Student: The target is the PpiC domain of the chaperone SurA from Pseudomonas fluorescens: SEELHLANILIPTPESANSEAIQSAARQAMEVYQQLKQGADFAQLAIARSGSDNALEGGDMGWRKAAQLPPPFDRELSAMAVGDITQPARTPGGFIILKLLD

The starting design is a 69-residue minibinder: MSDLEIVYEEMYKDRKERVEELLRKGERKKAELAVEVMELALENITLEEEREIYKKYLEKIKKILEESK

In silico complex, binder last:
């Protein structure tokens, strides 16, 4: 099976998030995404903004099998080139932006 | 409209621009995939207010694809 080298930025939503919490997370995710589109460094934004365990490693997720990714990302990755980022995507844990490193 | 809806409308506008750009480039299959990804993500939304807002914007994106044929 194919493996992909990925990085992520997660803007989390709490369990049982209410409308206000989801709104706040969505705004933060859009802010990060817009900065990335303008050329900001993904790893440095992960350090500054990501709520994921891997934030201090620049969001590095290591190598992952595509089949192990949540449904929206398995399809989205099929359309990406190395260096591409996803638009912010809604997941159960919050809003996530992925980058294909390799 | 609610604050949540305002933020989702901003996200929708970004997604609309990407879909329209892909269609201008003749990359219709990629535009269709972007819509399929949104459909799959809907299954991950459990707060009913958020789900209804998301569905509204998903239907708007699907209409852009239909009208572009």
């Amino acid at each position: 099976s194919e493996e992909l080298h990925l990085a992520n930025i997660l803007i989390p939503t709490p369990e049982s998030a209410n409308s206000e919490a989801i709104q706040s997370a969505a705004r933060q995710a859009m802010e990060v995404y817009q900065q990335l589109k303008q050329g900001a460094d993904f790893a440095q934004l992960a350090i500054a903004r990501s709520g994921s365990d891997n934030a201090l490693e620049g969001g590095d997720m290591g190598w992952r099998k595509a089949a192990q990714l949540p449904p929206p990302f398995d399809r989205e990755l099929s359309a990406m080139a190395v260096g591409d980022i996803t638009q912010p995507a809604r997941t159960p844990g919050g809003f996530i932006i992925l980058k294909l490193l390799d | 409209m609610s604050d949540l809806e305002i933020v989702y409308e901003e996200m929708y506008k970004d997604r609309k621009e990407r879909v329209e750009e892909l269609l201008r480039k003749g990359e219709r299959k990629k535009a269709e995939l972007a819509v399929e990804v949104m459909e799959l993500a809907l299954e991950n939304i459990t707060l009913e207010e958020e789900r209804e807002i998301y569905k509204k914007y998903l239907e708007k994106i699907k209409k852009i694809l239909e009208e572009s044929k």

Where do they meet?

Tutor: Binder helix 1 lies along the target helix bearing Q23, A26, M30 and Y33, and reaches Q87 and F95. Helix 2 covers target P72, R75 and E76, while helix 3 meets S19 and R90. All structures and outcomes here are computed predictions, not measurements.

Student: What would you anticipate from E9→D/R15→F in the binder?

Tutor: A predicted improvement, making this the running best. In helix 1, position 15 trades a hydrogen bond to the target's P88 backbone for packing against Q87. Position 9 has no lasting contact either way, but neither edit can be credited alone.

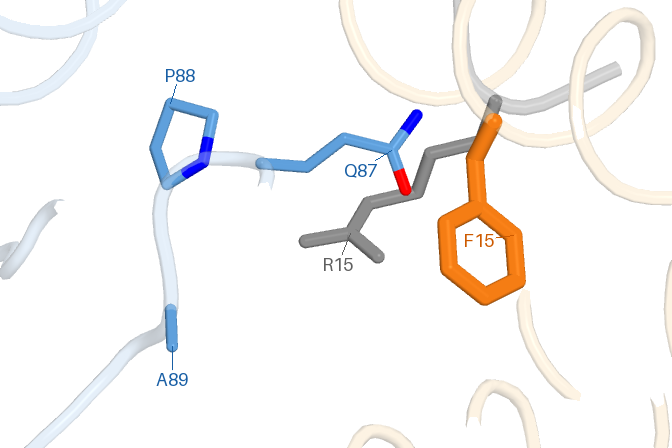
R15→F near target Q87 and P88, with the old side chain gray, the new one orange and target residues blue. Throughout, dashed lines are the polar contacts of just the one model drawn; the description keeps to bonds found in a majority of the models.

Student: How would you describe the impact of V7→F/E10→Y?

Tutor: Negligible in the prediction, so neither is kept. On helix 1, F7 reaches target M30, P88 and F95, and Y10 meets M30, Y33 and Q34. However, the binder shifts and its Y8 and M11 leave F95, perhaps cancelling those gains.

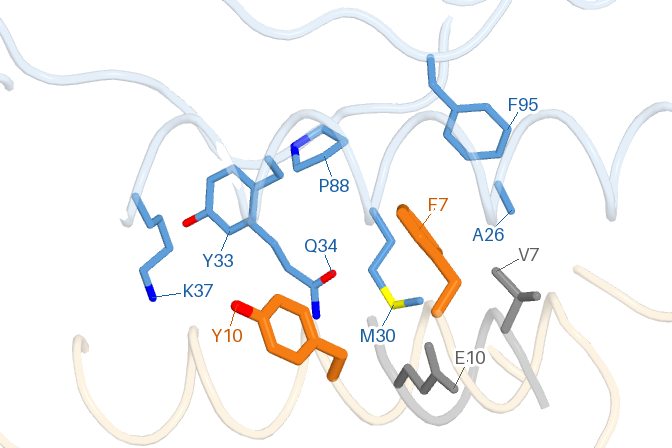
V7→F/E10→Y with target M30, Y33, Q34 and F95.

Student: Does L33→E/E50→W make it bind better?

Tutor: No, predicted binding is far worse, with no reliable placement of the binder. Previously, L33 in helix 2 lay against target R75, and E50 in helix 3 formed a salt bridge with R90. Losing either interaction could be responsible.

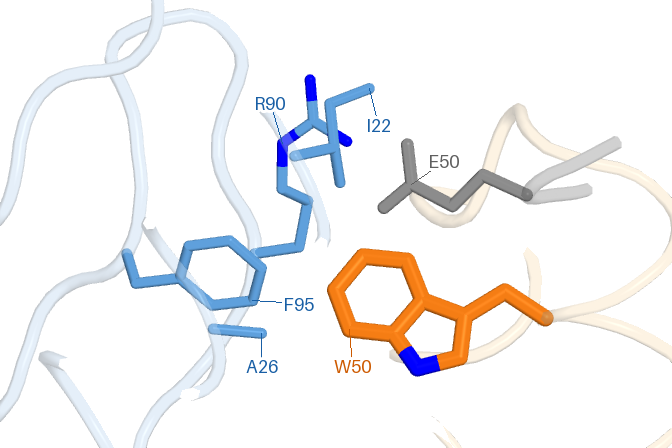
E50→W with target I22, R90 and F95.

Student: Could V7→F alone give a tighter hold?

Tutor: No, a looser one is predicted. V7 touches target Q23, A26 and R27, whereas the ring reaches from A26 toward P88 and F95. The binder shifts again, its Y8 and M11 losing F95, and M11 also losing M30. By comparison, Y10 appears to compensate in the earlier pair.

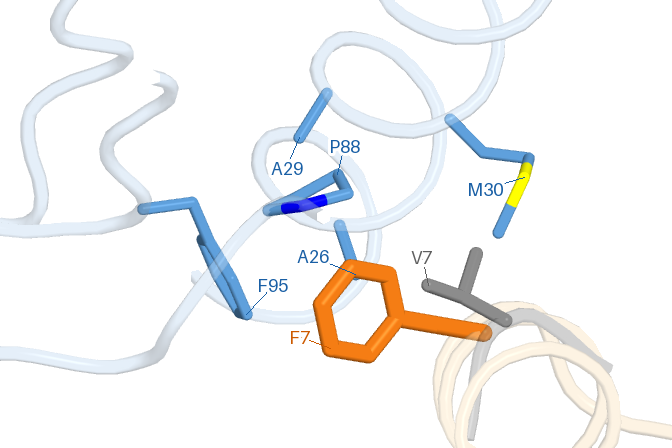
V7→F near target A26, M30 and F95, with the old binder laid onto the new pose.

Student: What would you expect from V7→F/A41→L?

Tutor: Probably a decline in predicted binding, so the running best stands. In helix 2, position 41 exchanges target R90 for P72 and A89, but the shift and the losses at binder Y8 and M11 recur.

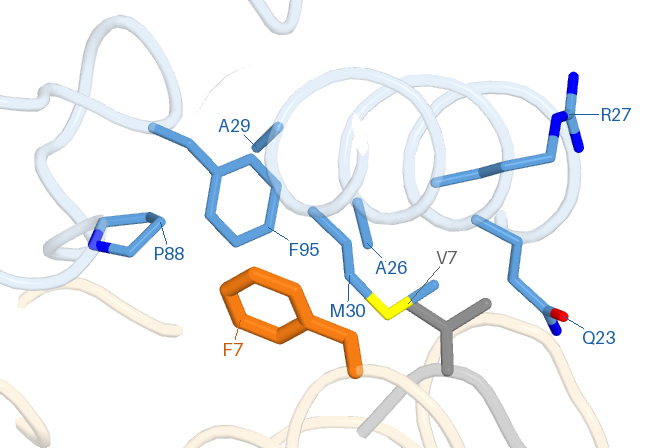
V7→F with target A26, M30, P88 and F95.

Student: What is the impact of E10→Y/F15→R?

Tutor: Positive, by prediction, and this becomes the running best. E10 only grazes target M30, while Y10 rests against M30, Y33 and Q34, a surface plausibly suited to a broad aromatic ring. The restored R15 touches Q87 and adds a hydrogen bond that phenylalanine's side chain cannot make.

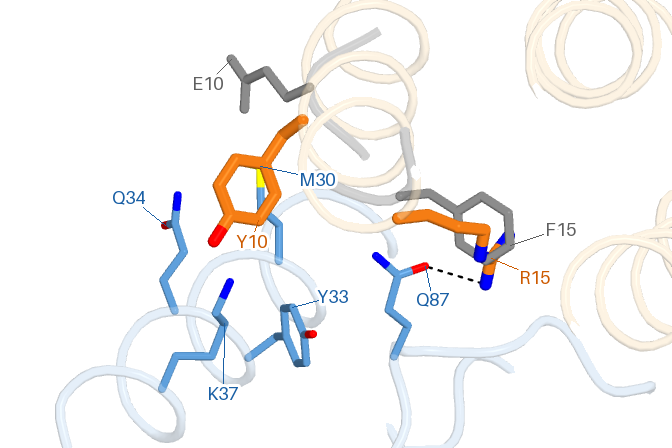
E10→Y/F15→R with target M30, Y33, Q34 and Q87.

Student: Does L33→W improve binding?

Tutor: No, it is predicted to be slightly worse. Tryptophan keeps target R75 and adds P72, but binder E36 loses its salt bridge to R75, and V37 leaves target E76. The extra bulk may disturb its neighbours.

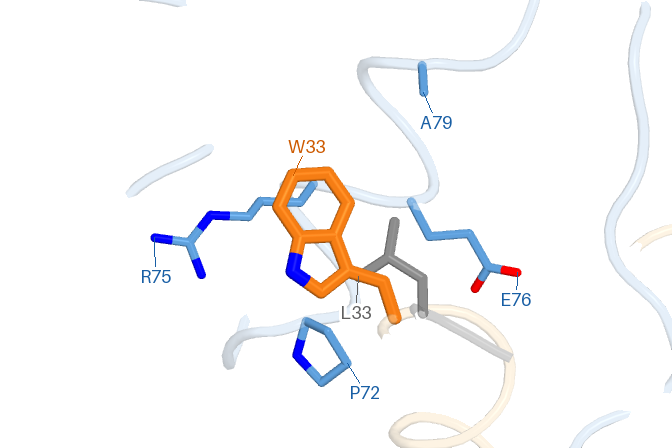
L33→W with target P72, R75 and E76.

Student: Could Y8→L/E50→R tighten the hold?

Tutor: No, the modelled hold is far looser, and the binder finds no dependable position. Y8 only brushes target R90 and F95, whereas E50 pairs with R90. Putting a positive charge beside that arginine is the likelier cause, though the edits are not separated.

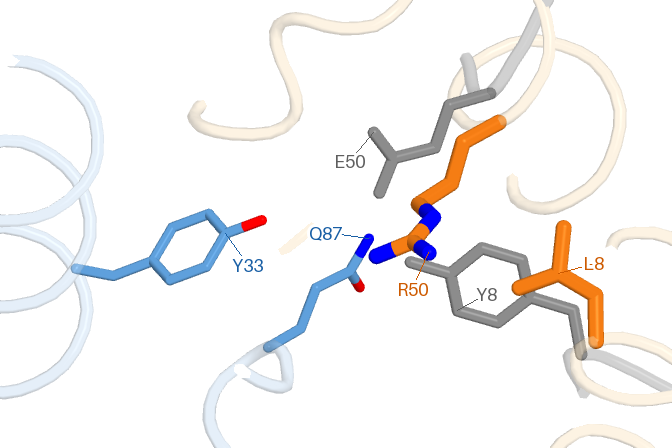
Y8→L/E50→R with target Y33 and Q87, the old binder overlaid on the new pose.

Student: What outcome would you anticipate for D14→T?

Tutor: A large predicted decline, leaving the binding arrangement uncertain. D14, in helix 1, hydrogen-bonds to target Y33 and Q87 and forms a salt bridge with K37. Threonine is uncharged and presumably cannot sustain that network.

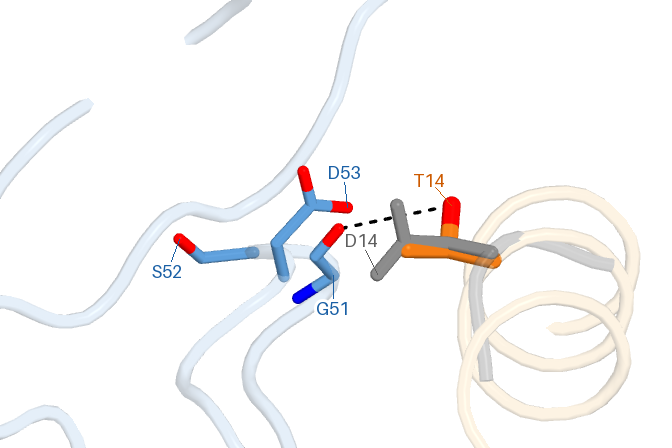
D14→T with target G51, S52 and D53, the old binder overlaid on the new pose.

Student: How does V7→F affect the current running best?

Tutor: Favorably, the prediction says, and it is carried forward. V7 touches target A26 and M30; F7 keeps both and adds A29, P88 and F95, a nonpolar patch. Binder Y8 and M11 have already lost their close packing with F95 in this background, so the ring may now gain that surface without the earlier cost. This design differs from the V7→F/E10→Y trial only in having R15 instead of F15, so position 15 matters too.

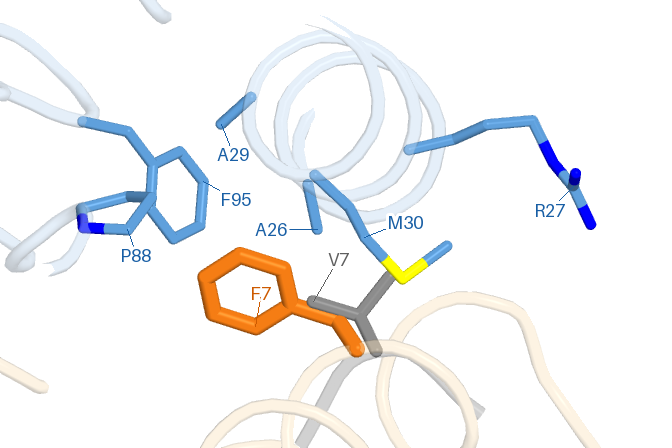
V7→F with target A26, A29, M30, P88 and F95.

Student: Does N44→F make it bind better?

Tutor: No, computed binding is worse. N44, in helix 2, hydrogen-bonds to the target backbone at P71 and R90. Phenylalanine leans on T91 and P92, which apparently cannot repay the loss of those bonds.

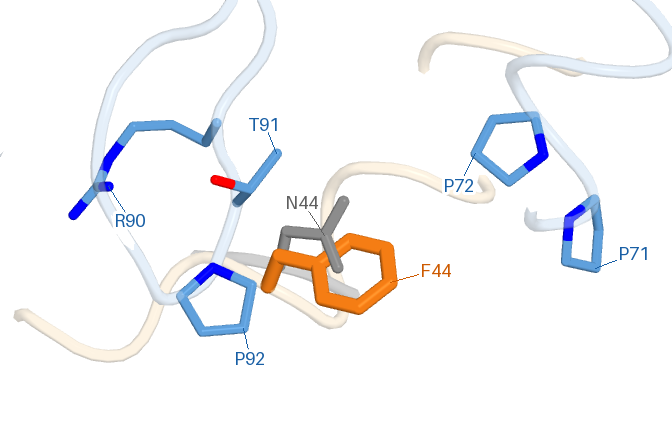
N44→F with target P71, R90, T91 and P92.

Student: Could I6→R/F7→W strengthen the hold?

Tutor: No, a far weaker hold is expected. In helix 1, I6 lies against target M30, which R6 scarcely reaches. W7 meets the same residues as F7, but binder D3 loses its backbone hydrogen bond to Q23, and L4 leaves target I22. The larger ring may displace the start of the helix, although arginine could also be responsible.

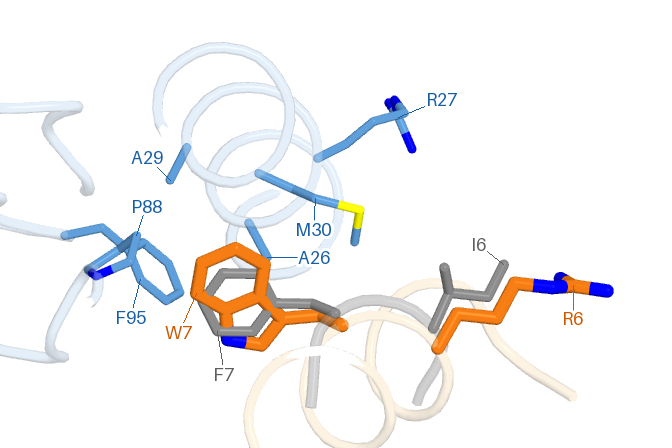
I6→R/F7→W with target A26, R27, M30 and F95.

Student: What would you expect from L4→V/I6→H?

Tutor: Essentially no predicted change, so the running best stays. Near the start of helix 1, V4 retains leucine's contacts with target I22 and Q23, and H6 still meets M30. Binder E49 loses hydrogen bonds to S19 and Q23, with no evident net cost.

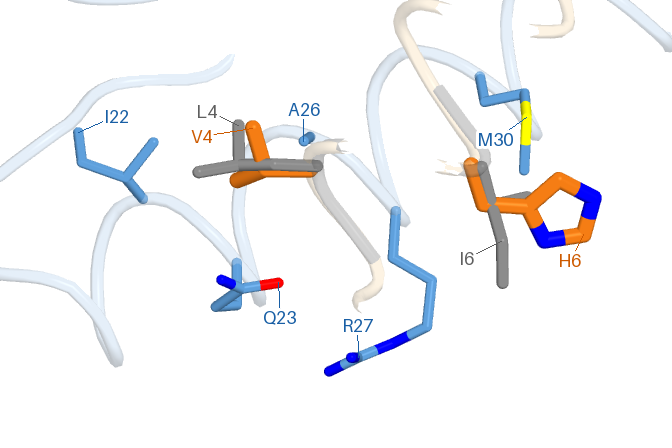
L4→V/I6→H with target I22, Q23 and M30.

Student: How would you describe the effect of D3→E/Y10→E?

Tutor: Negative, as modelled. In helix 1, E3 still touches target Q23 and R27 but lacks aspartate's salt bridge to R27. E10 keeps M30 while giving up Y33 and Q34. Both losses may contribute.

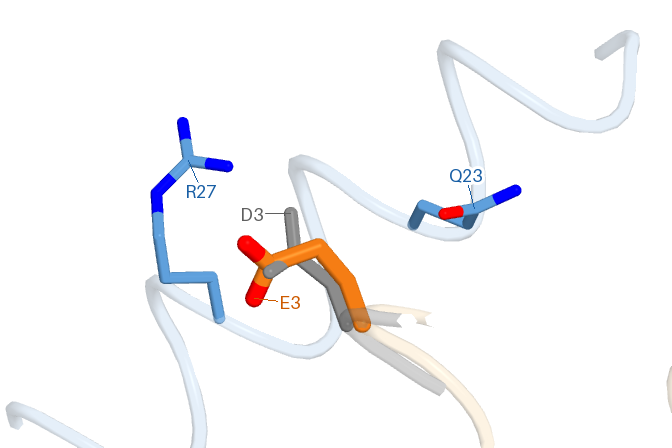
D3→E with target Q23 and R27.

Student: Does R15→F/V37→A improve binding?

Tutor: No, predicted binding is far worse. F15 touches target Q87 without arginine's hydrogen bond, and A37 in helix 2 keeps P72 but loses E76. Binder L33, L40 and A41 also lose contacts, suggesting that valine helps seat this helix, though its role is not isolated.

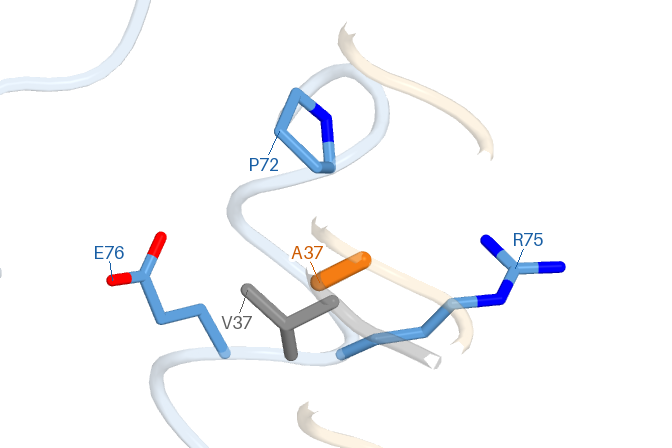
V37→A with target P72, R75 and E76.

Student: Which design is best overall?

Tutor: The one carrying V7→F/E9→D/E10→Y, predicted to bind far better than the start: MSDLEIFYDYMYKDRKERVEELLRKGERKKAELAVEVMELALENITLEEEREIYKKYLEKIKKILEESK

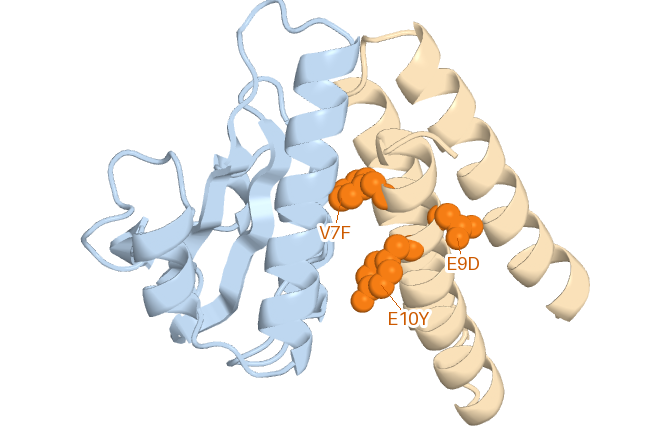
The final complex, with the target pale blue, the binder pale orange and the side chains changed by V7→F/E9→D/E10→Y as orange spheres.

Student: What does this target want from a binder?

Tutor: The predictions favor aromatic packing from helix 1: Y10 against target M30, Y33 and Q34, and F7 on the patch around A26, P88 and F95. Context matters, since F7 helps here only with both Y10 and R15 present.

They also favor specific polar partners, most clearly binder D14 with target Y33, K37 and Q87, and N44 with the target backbone. Paired edits suggest keeping acidic E50 by target R90, D3 by R27, and nonpolar V37 over P72 and E76. Binder positions 4 and 6 tolerate valine and histidine together, and no contact explains a role for D9.

They argue against threonine at 14, phenylalanine at 44 and, mildly, tryptophan at 33. Replacing E50 or combining R6 with W7 also looks best avoided, though that evidence comes only from paired edits.